Variants of a minibinder against a short-chain dehydrogenase

Target, a short-chain dehydrogenase from Pseudomonadota: MSGTLAILGGCGGIGRALFSAAQDAGYAPLVFDLPDSIADHGFPDIPCIPVDATDPHSLAEAAADCPEDLAGLVNLCGFTAPSRPVLGQDAQVWENVLTGNLTSAFHAAQAFAPRIQTGGAMVLTGSGLGHYARPGFGPYAVSKAGIAALTRQLALECAPQLRVNCVAPSAVNTAFLTGGTGRPVDDSALDLDLDAYASAIPLGRIAEAEDVTGPILFLLSDAARYMTGQVLHINGGAYMP

Starting binder: GEEFLFKVRVRNKKGRERIIIFRHPIDEKEVANLTAEERKGYLESLKQRLEKLVADVIQLMPNLRRIGAETKVLPVN

A model of the two together, with the target as the first chain:
């Protein structure tokens, strides 16, 4: 598959890896991210275009500057808040996570889908936490469960012109695990004991960004031409929904 | 360490401005023994490579034109 590929959240660890992998696969990637994410990450050899994914006007302007025959859209945007039980969660933090992860994905799909060529694809980013629970991840888990539902709705309504699928990675060894998303959040990193987590994974290690980019490119490719509305879990066997 | 910051300002057909941002670390091992002139050449070569990468992005977005650029060498926090 070739053509122009729009990547939202592309300055993060998965996004930088996807930029390289997409080029190797013959795509011309266009990378968009939040100004704070661009400022927080060193992104050698990746030109980034600032966009506010929580602002539908910002997304519409970014999409309007794209060519009208995109091969696809990959939405990697997402962040967590510091660990806190649902019943004690601050309402504004709850709203910020849902807006940044879920509502932004709706705005992005609305803005970019008209720019994707017939036969193109969208890949949204879920999480294993959209399918099971862990203490402290309430608004994040709810937002990622919403992404799975949004994927199904978009897939049904955009068929047969577009395929829409979702990747659901487990923890990935990137700045995301340390809170480096470019959005203002509580200073706490993800509360995850990485050594204990890795020891419990059947494949024996935490995923690298490249473990996610291959499945993303597969979902964009003709090899996935009969897949729409699906969630592809990328988790080393840590859970099997 | 240090990083090379390259910002390219573009404008669309409706007059709206956007910035394309590129950040590249300066490898301390590569620059440690350079004279002032050699360091200037290193930075100019880096700028030329980054200019090409940004030009490729602008070419993919035909409604945008470049209206300015800024380069800085900044400490990495």
């Amino acid at each position: 598959m070739s053509g122009t590929l729009a990547i939202l959240g592309g300055c993060g660890g998965i996004g930088r890896a996807l930029f390289s992998a997409a080029q190797d696969a013959g795509y011309a990637p266009l990378v968009f991210d939040l100004p704070d994410s661009i400022a927080d990450h060193g992104f050698p050899d990746i030109p980034c275009i600032p966009v506010d994914a929580t602002d539908p006007h910002s997304l519409a302007e970014a999409a309007a500057d794209c060519p009208e025959d995109l091969a696809g859209l990959v939405n990697l945007c997402g962040f967590t808040a510091p660990s806190r039980p649902v019943l004690g969660q601050d309402a504004q933090v709850w709203e910020n996570v849902l807006t940044g992860n879920l509502t932004s994905a709706f705005h992005a799909a609305q803005a970019f889908a008209p720019r994707i060529q017939t036969g193109g694809a969208m890949v949204l980013t879920g999480s294993g936490l959209g399918h099971y629970a862990r203490p402290g991840f309430g608004p994040y888990a709810v937002s990622k469960a919403g992404i799975a539902a949004l994927t199904r709705q978009l897939a049904l309504e955009c068929a047969p012109q577009l395929r829409v699928n979702c990747v659901a990675p487990s923890a990935v060894n990137t700045a995301f695990l340390t809170g480096g998303t470019g959005r203002p959040v509580d200073d706490s990193a993800l509360d995850l004991d990485l050594d204990a987590y890795a020891s419990a994974i059947p494949l024996g290690r935490i995923a690298e960004a490249e473990d996610v980019t291959g499945p993303i490119l597969f979902l964009l490719s003709d090899a996935a031409r009969y897949m729409t509305g699906q969630v592809l879990h990328i988790n080393g066997g840590a859970y099997m929904p | 360490g240090e990083e090379f910051l390259f910002k390219v300002r573009v404008r669309n057909k409706k007059g709206r401005e956007r910035i394309i941002i590129f950040r590249h670390p300066i490898d301390e091992k590569e620059v440690a023994n350079l004279t002032a002139e050699e360091r200037k050449g290193y930075l100019e070569s880096l700028k030329q490579r980054l200019e090409k990468l940004v030009a490729d992005v602008i070419q993919l977005m035909p409604n945008l034109r470049r209206i300015g650029a800024e380069t800085k060498v900044l400490p990495v926090n």

All structures and outcomes here came from a prediction model, and none was confirmed by experiment.

1. The first design combined R18->T in the binder's second strand with L60->K in its helix. R18 had formed a salt bridge with target D65, and L60 had rested against target L30. Predicted affinity was essentially unchanged, and the start remained the running best. T18 found no lasting partner, while K60 lay against target A28 and L30. Lysine's long hydrocarbon stem probably stood in for leucine, and the salt bridge appeared dispensable in this pairing.

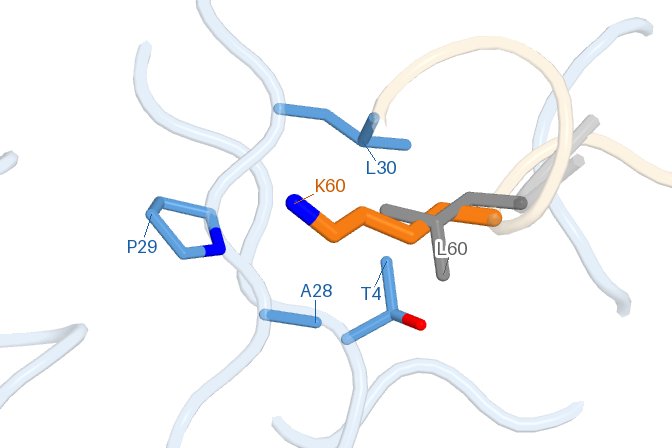
L60->K beside target A28 and L30, with the old side chain in gray, the new one in orange and target residues in blue. These views use one predicted model apiece and draw its polar contacts as dashes; a bond that most other predictions lack is treated as absent in the text.

2. R18->N and I20->N placed two amides in the second strand, where R18 had paired with target D65 and I20 had grazed target I49. The design underperformed the running best in silico. The model could not place it on the target with confidence. Since the loss of R18 had just been tolerated, removing hydrophobic I20 was the likelier cause, although the edits were not separated.

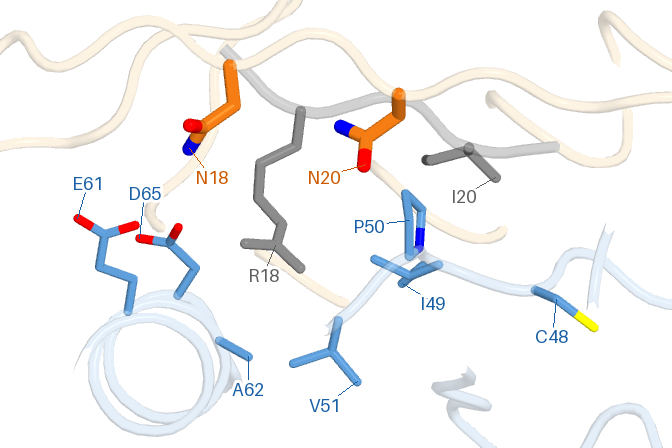
R18->N and I20->N, with target I49, P50, E61 and D65.

3. L50->H changed a binder helix residue that had no regular contact with the target. By the model, this design was about as likely to bind as the running best, and the edit was not kept. H50 settled against target F43. Elsewhere, binder R18 and R23 gained salt bridges to target E61 and D36, respectively, and binder N63 hydrogen-bonded to the backbone of target A64. The contacts did not explain why these additions brought no benefit.

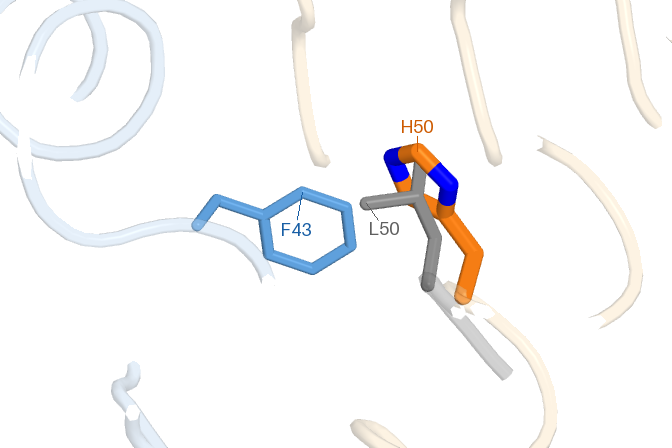
L50->H near target F43, with the old binder laid onto the new pose.

4. F22->R exchanged an aromatic ring in the second strand for a positive charge. F22 had made no persistent contact with the target. Predicted affinity was lower, and no reliable binding arrangement emerged. The ring may have supported the binder's own packing or the position of its strand, a role for which a flexible, charged arginine would be poorly suited.

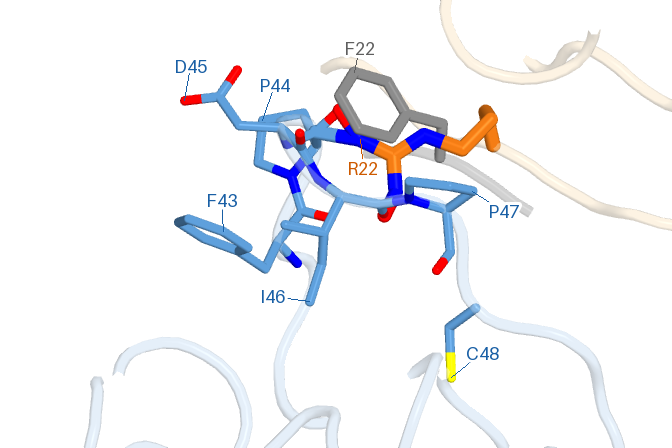
F22->R alongside the target stretch from F43 to C48.

5. In the binder helix, V54->N replaced a valine that had no steady partner on the target. The model rated this design less likely to bind than the running best and left its placement uncertain. No lost side-chain contact accounted for the result. Asparagine is polar and a poor helix former, so it may have unsettled the binder's fold.

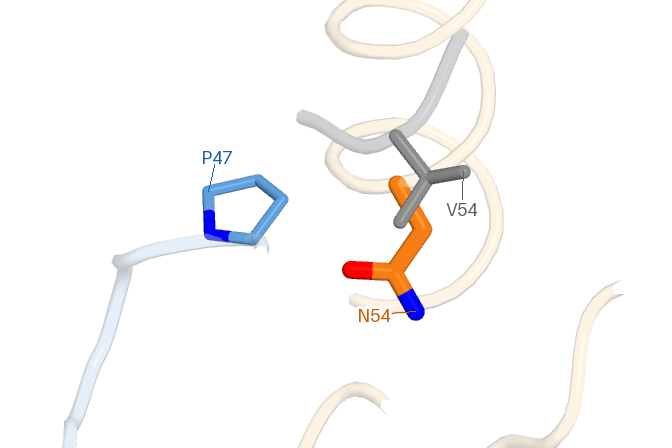
V54->N near target P47, with the variant laid onto the earlier design's pose.

6. I20->L in the second strand came with N63->G in the loop after the helix. I20 had brushed target I49, and N63 had brushed target A64. In silico, the pair underperformed the start, which was still the running best. The complex could not be modelled confidently. Leucine lacks the branching near the backbone that suits isoleucine to strands, and glycine loosens loops, so either edit could have contributed.

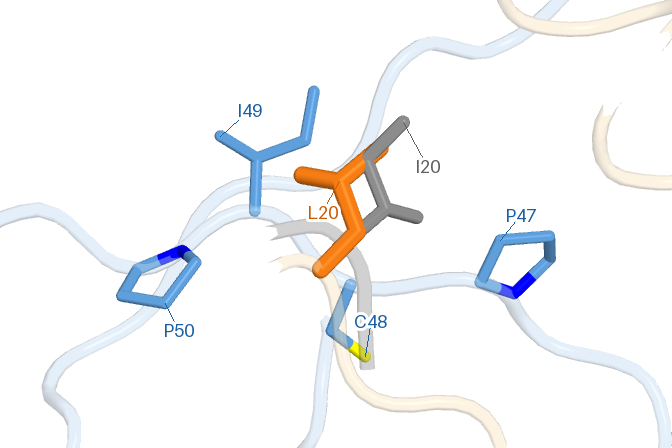
I20->L near target P47 to P50, with the variant overlaid on the earlier design's pose.

7. R23->N shortened and neutralized a second-strand residue that had only skimmed target A39 and F43. Predicted affinity was higher, and this design became the running best. N23 made light contact with target I38, A39, G42, P44 and D45. Such faint contacts did not establish a cause, but a compact amide may have fitted more easily than arginine where the target helix gave way to a loop.

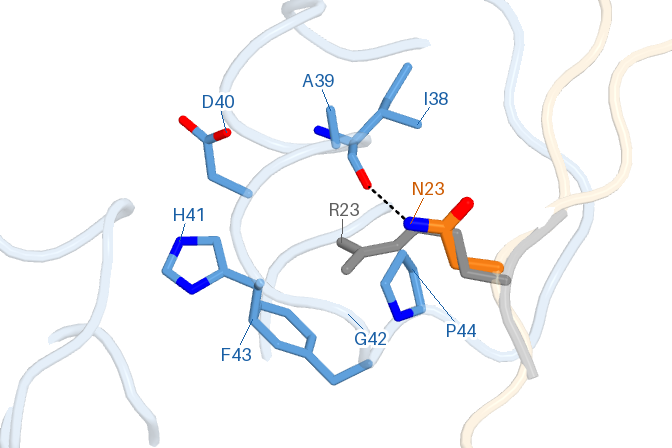
R23->N with the target segment from I38 to P44.

8. With N23 in place, E3->I made a position in the binder's first strand hydrophobic. E3 had lain at the fringe of target A39 and G42. This design outperformed the running best in silico by a wide margin, and the edit was carried forward. I3 itself only grazed target G42. However, binder N23 now packed against target F43 and hydrogen-bonded to the backbone of target H41, while binder R18 bonded to the backbone of target E61. The benefit was probably indirect: isoleucine favors strands, and removing a negative charge may have eased the approach to an acidic surface.

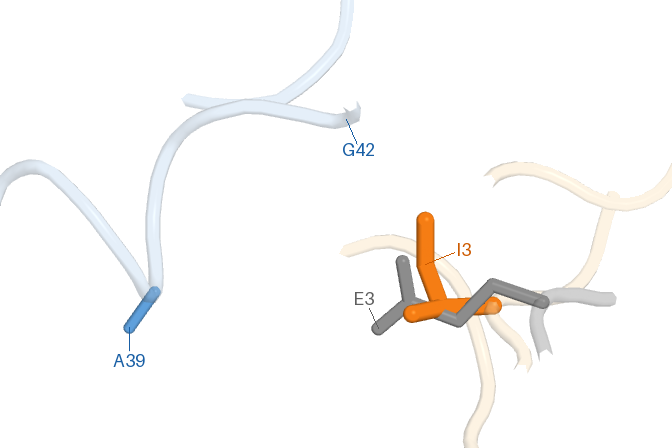
E3->I near target A39 and G42.

9. R49->H altered the binder helix residue that had formed a salt bridge with target D45. The design was less likely to bind than the running best, by the model. H49 still touched D45 and hydrogen-bonded to it, but binder H24 no longer packed there, and binder R18 lost its bond to the backbone of target E61. A shorter, mostly neutral histidine apparently could not replace the charge pair.

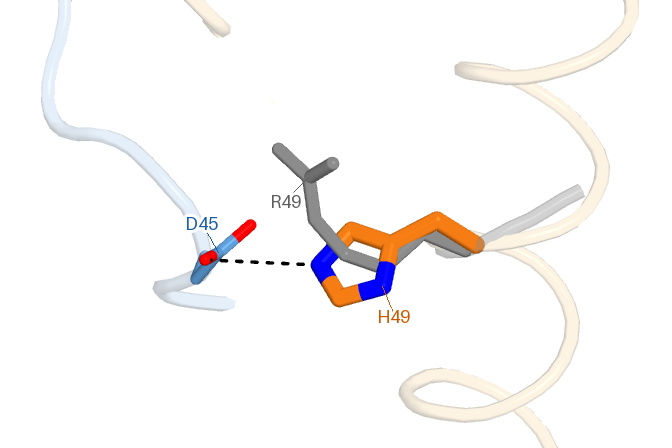
R49->H and target D45.

10. R49->E reversed the charge at the same position, again replacing the arginine paired with target D45. Predicted affinity was far lower than for the running best. E49 held no lasting contact, and binder N23 lost its hydrogen bonds to target H41 and F43, along with its packing on F43. N23 shifted to target G42 and the backbone of D45, and binder H24 also bonded to D45. Repulsion between the carboxylates plausibly disturbed how the strand met the target loop.

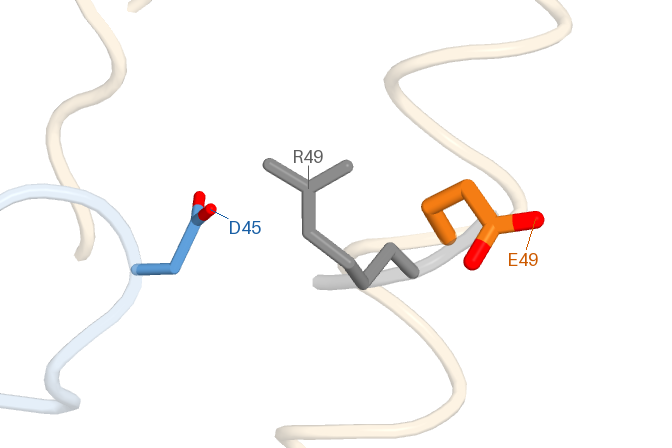
R49->E and target D45.

11. One turn along the binder helix, L53->K replaced a leucine that had packed against target D45. The design underperformed badly in silico. Despite its complementary charge, K53 scarcely reached D45. Binder H24 gained a hydrogen bond to that aspartate, but binder N12, R18 and N23 lost theirs to target D65, E61 and H41, respectively. The position seemed to need compact bulk more than another positive charge beside binder R49.

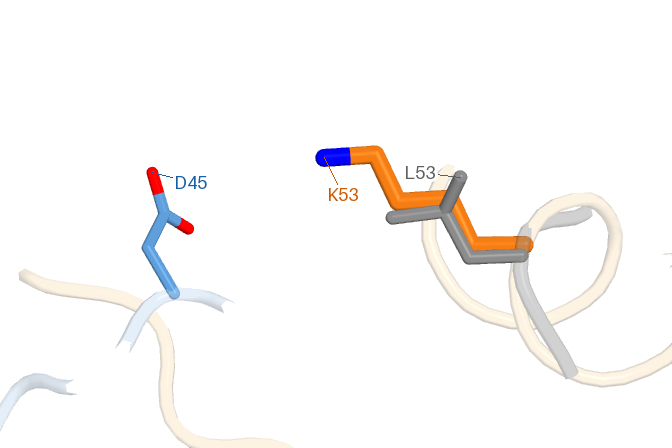
L53->K and target D45.

12. I19->F in the second strand and L64->F in the loop after the helix introduced two aromatic rings. I19 had lightly touched target C48, I49 and P50, and binder L64 had leaned on target D65. The model judged this design more likely to bind, so both edits joined I3 and N23 in the running best. F19 packed against target P50, and F64 covered target I49 as well as D65. Binder N12 gained a hydrogen bond to target E61, while binder R18 lost its bond to that residue's backbone. The larger rings probably filled space over the target's nonpolar side chains, though neither edit could be credited alone.

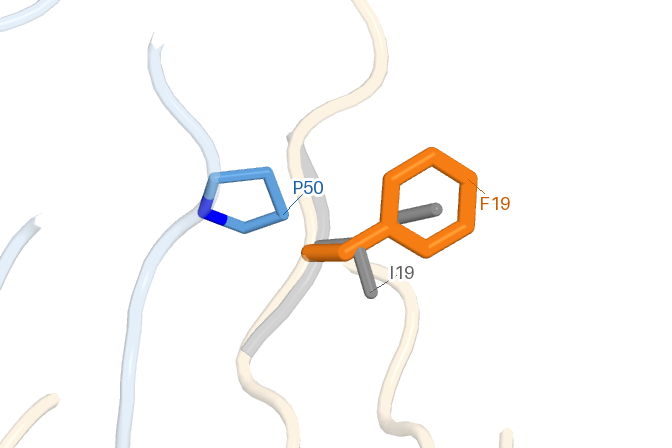
I19->F beside target P50.

13. I20->Y enlarged a second-strand residue that by now rested on target P47. Predicted affinity was much lower than for the running best, and the model found no dependable placement. Tyrosine may have been too bulky for the space. Together with the asparagine and leucine designs, each of which carried a second edit, this suggested a preference for isoleucine's particular shape.

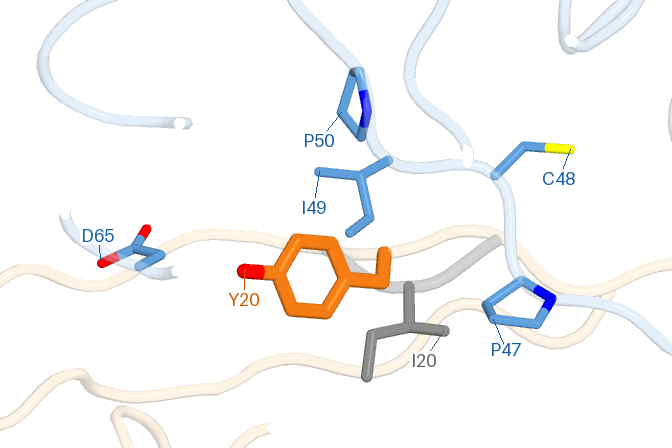
I20->Y with target P47 to P50 and D65.

14. N23->D swapped the second-strand amide for an acid of similar size. N23 had hydrogen-bonded to the backbones of target I38 and H41, and had met target F43 through both packing and a backbone-to-backbone bond. In silico, the design underperformed the running best. D23 kept the F43 contacts but lost the bonds to I38 and H41. The likely reason was that asparagine can donate hydrogen bonds to backbone carbonyls, whereas charged aspartate cannot.

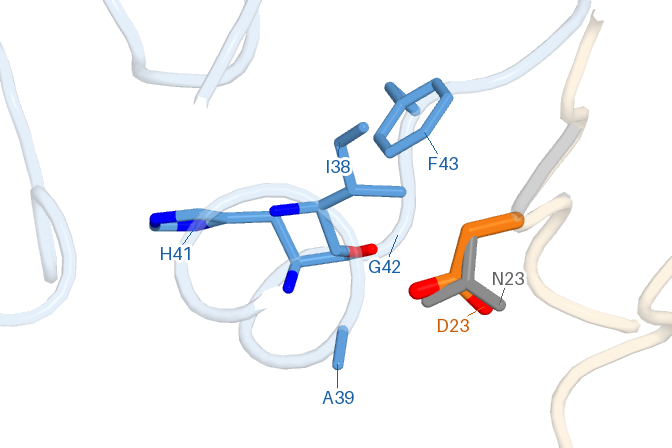
N23->D with target I38, H41 and F43.

15. H24->N changed the next residue of the strand, which had packed against target P44 and D45 and bonded to the D45 backbone. Predicted affinity stayed about level, and H24 was retained. N24 preserved the P44 contact and the backbone bond, and traded packing on D45 for a hydrogen bond to its side chain. Binder L50 gained contact with target D45, while binder P25 lost contact with target F43. These small exchanges apparently cancelled out.

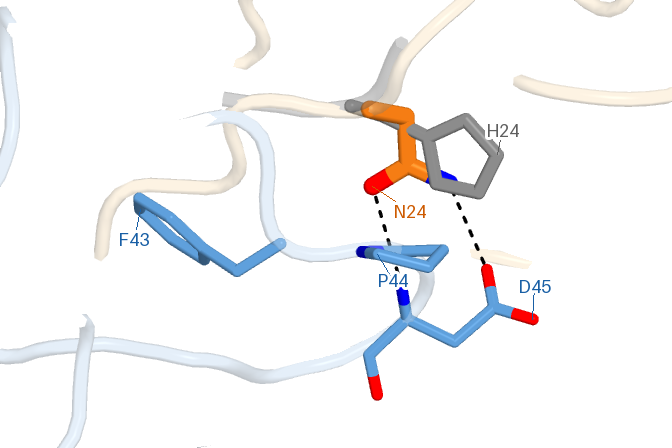
H24->N with target F43, P44 and D45.

16. R18->N in the second strand was paired with L53->H in the helix. R18 had lain against target E61 and formed a salt bridge with target D65, while L53 had packed on target D45. The design roughly matched the running best in silico and was not carried forward. N18 only brushed target I49 and P50, whereas H53 packed against target D45 and P47. Binder N12 lost its bond to target E61 but gained packing on D65. Histidine seemed to supply the packing that lysine had not, although a gain from one edit could have masked a loss from the other.

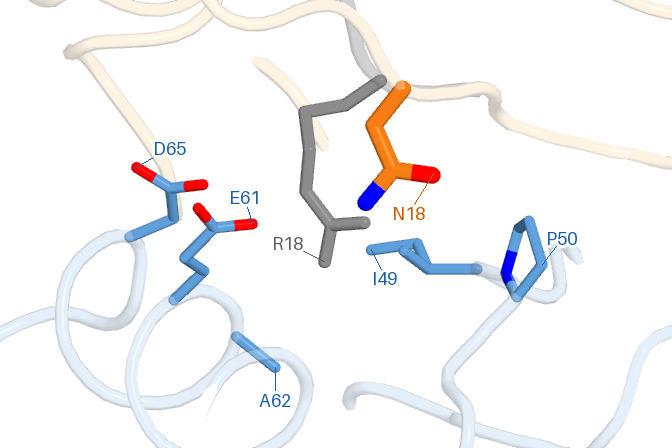
R18->N with target I49, P50, E61 and D65.

17. F19->K in the second strand came with R49->G in the helix. F19 had covered target P50, and binder R49 had held the salt bridge to target D45. By the model, this design was far less likely to bind. K19 still lay against P50, but G49 had no stable contact. Binder N23 lost its bonds to target H41 and F43, and binder H24 came away from target P44. The resemblance to R49->E pointed to the missing arginine, though loss of the aromatic ring may also have mattered.

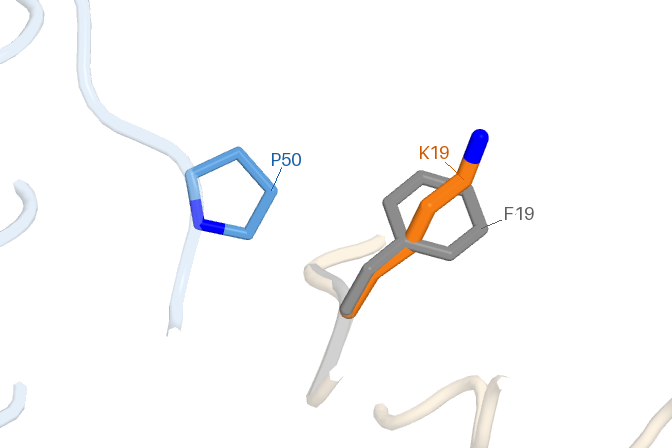
F19->K beside target P50.

The best design overall was design 12, which carried E3->I, I19->F, R23->N and L64->F. Its predicted affinity was far higher than that of the start, and its interface was modelled with confidence.

Final binder: GEIFLFKVRVRNKKGRERFIIFNHPIDEKEVANLTAEERKGYLESLKQRLEKLVADVIQLMPNFRRIGAETKVLPVN

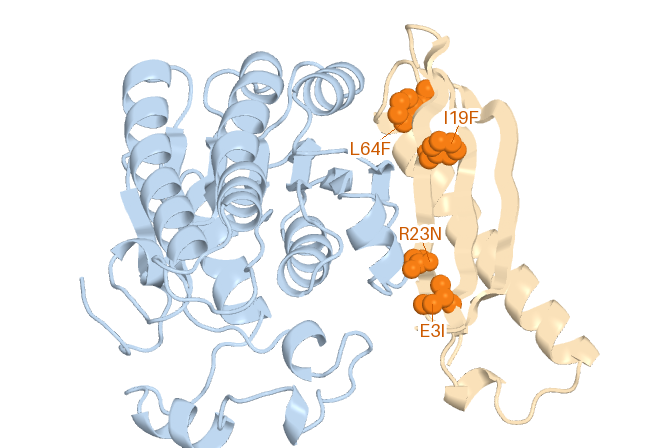
The whole final complex, with the target in pale blue, the binder in pale orange and the side chains that differ from the start as orange spheres.

The predictions favored a binder that laid its second strand along the target's G42 to P50 stretch, with backbone hydrogen bonds from binder I21 to target C48 and from binder N23 to target F43. On that strand they favored isoleucine at 20 and phenylalanine at 22 over target P47, and a short, neutral hydrogen-bond donor at 23. Isoleucine was strongly preferred to glutamate at binder position 3. Phenylalanines at binder positions 19 and 64, tested together, suited the patch around target I49 and P50.

In the binder helix, the predictions favored arginine at 49 and a side chain able to pack at 53, both facing target D45. Binder V57, L60 and M61 extended the nonpolar contact across target P47 and L30, while binder N12, R16 and R18 met the acidic target residues E61 and D65. Binder positions 18, 24, 50 and 60 each tolerated a substitution. The model disfavored designs that gave up the binder's R49 salt bridge, replaced I20, put arginine or aspartate at 23, or introduced arginine at 22, lysine at 53 or asparagine at 54.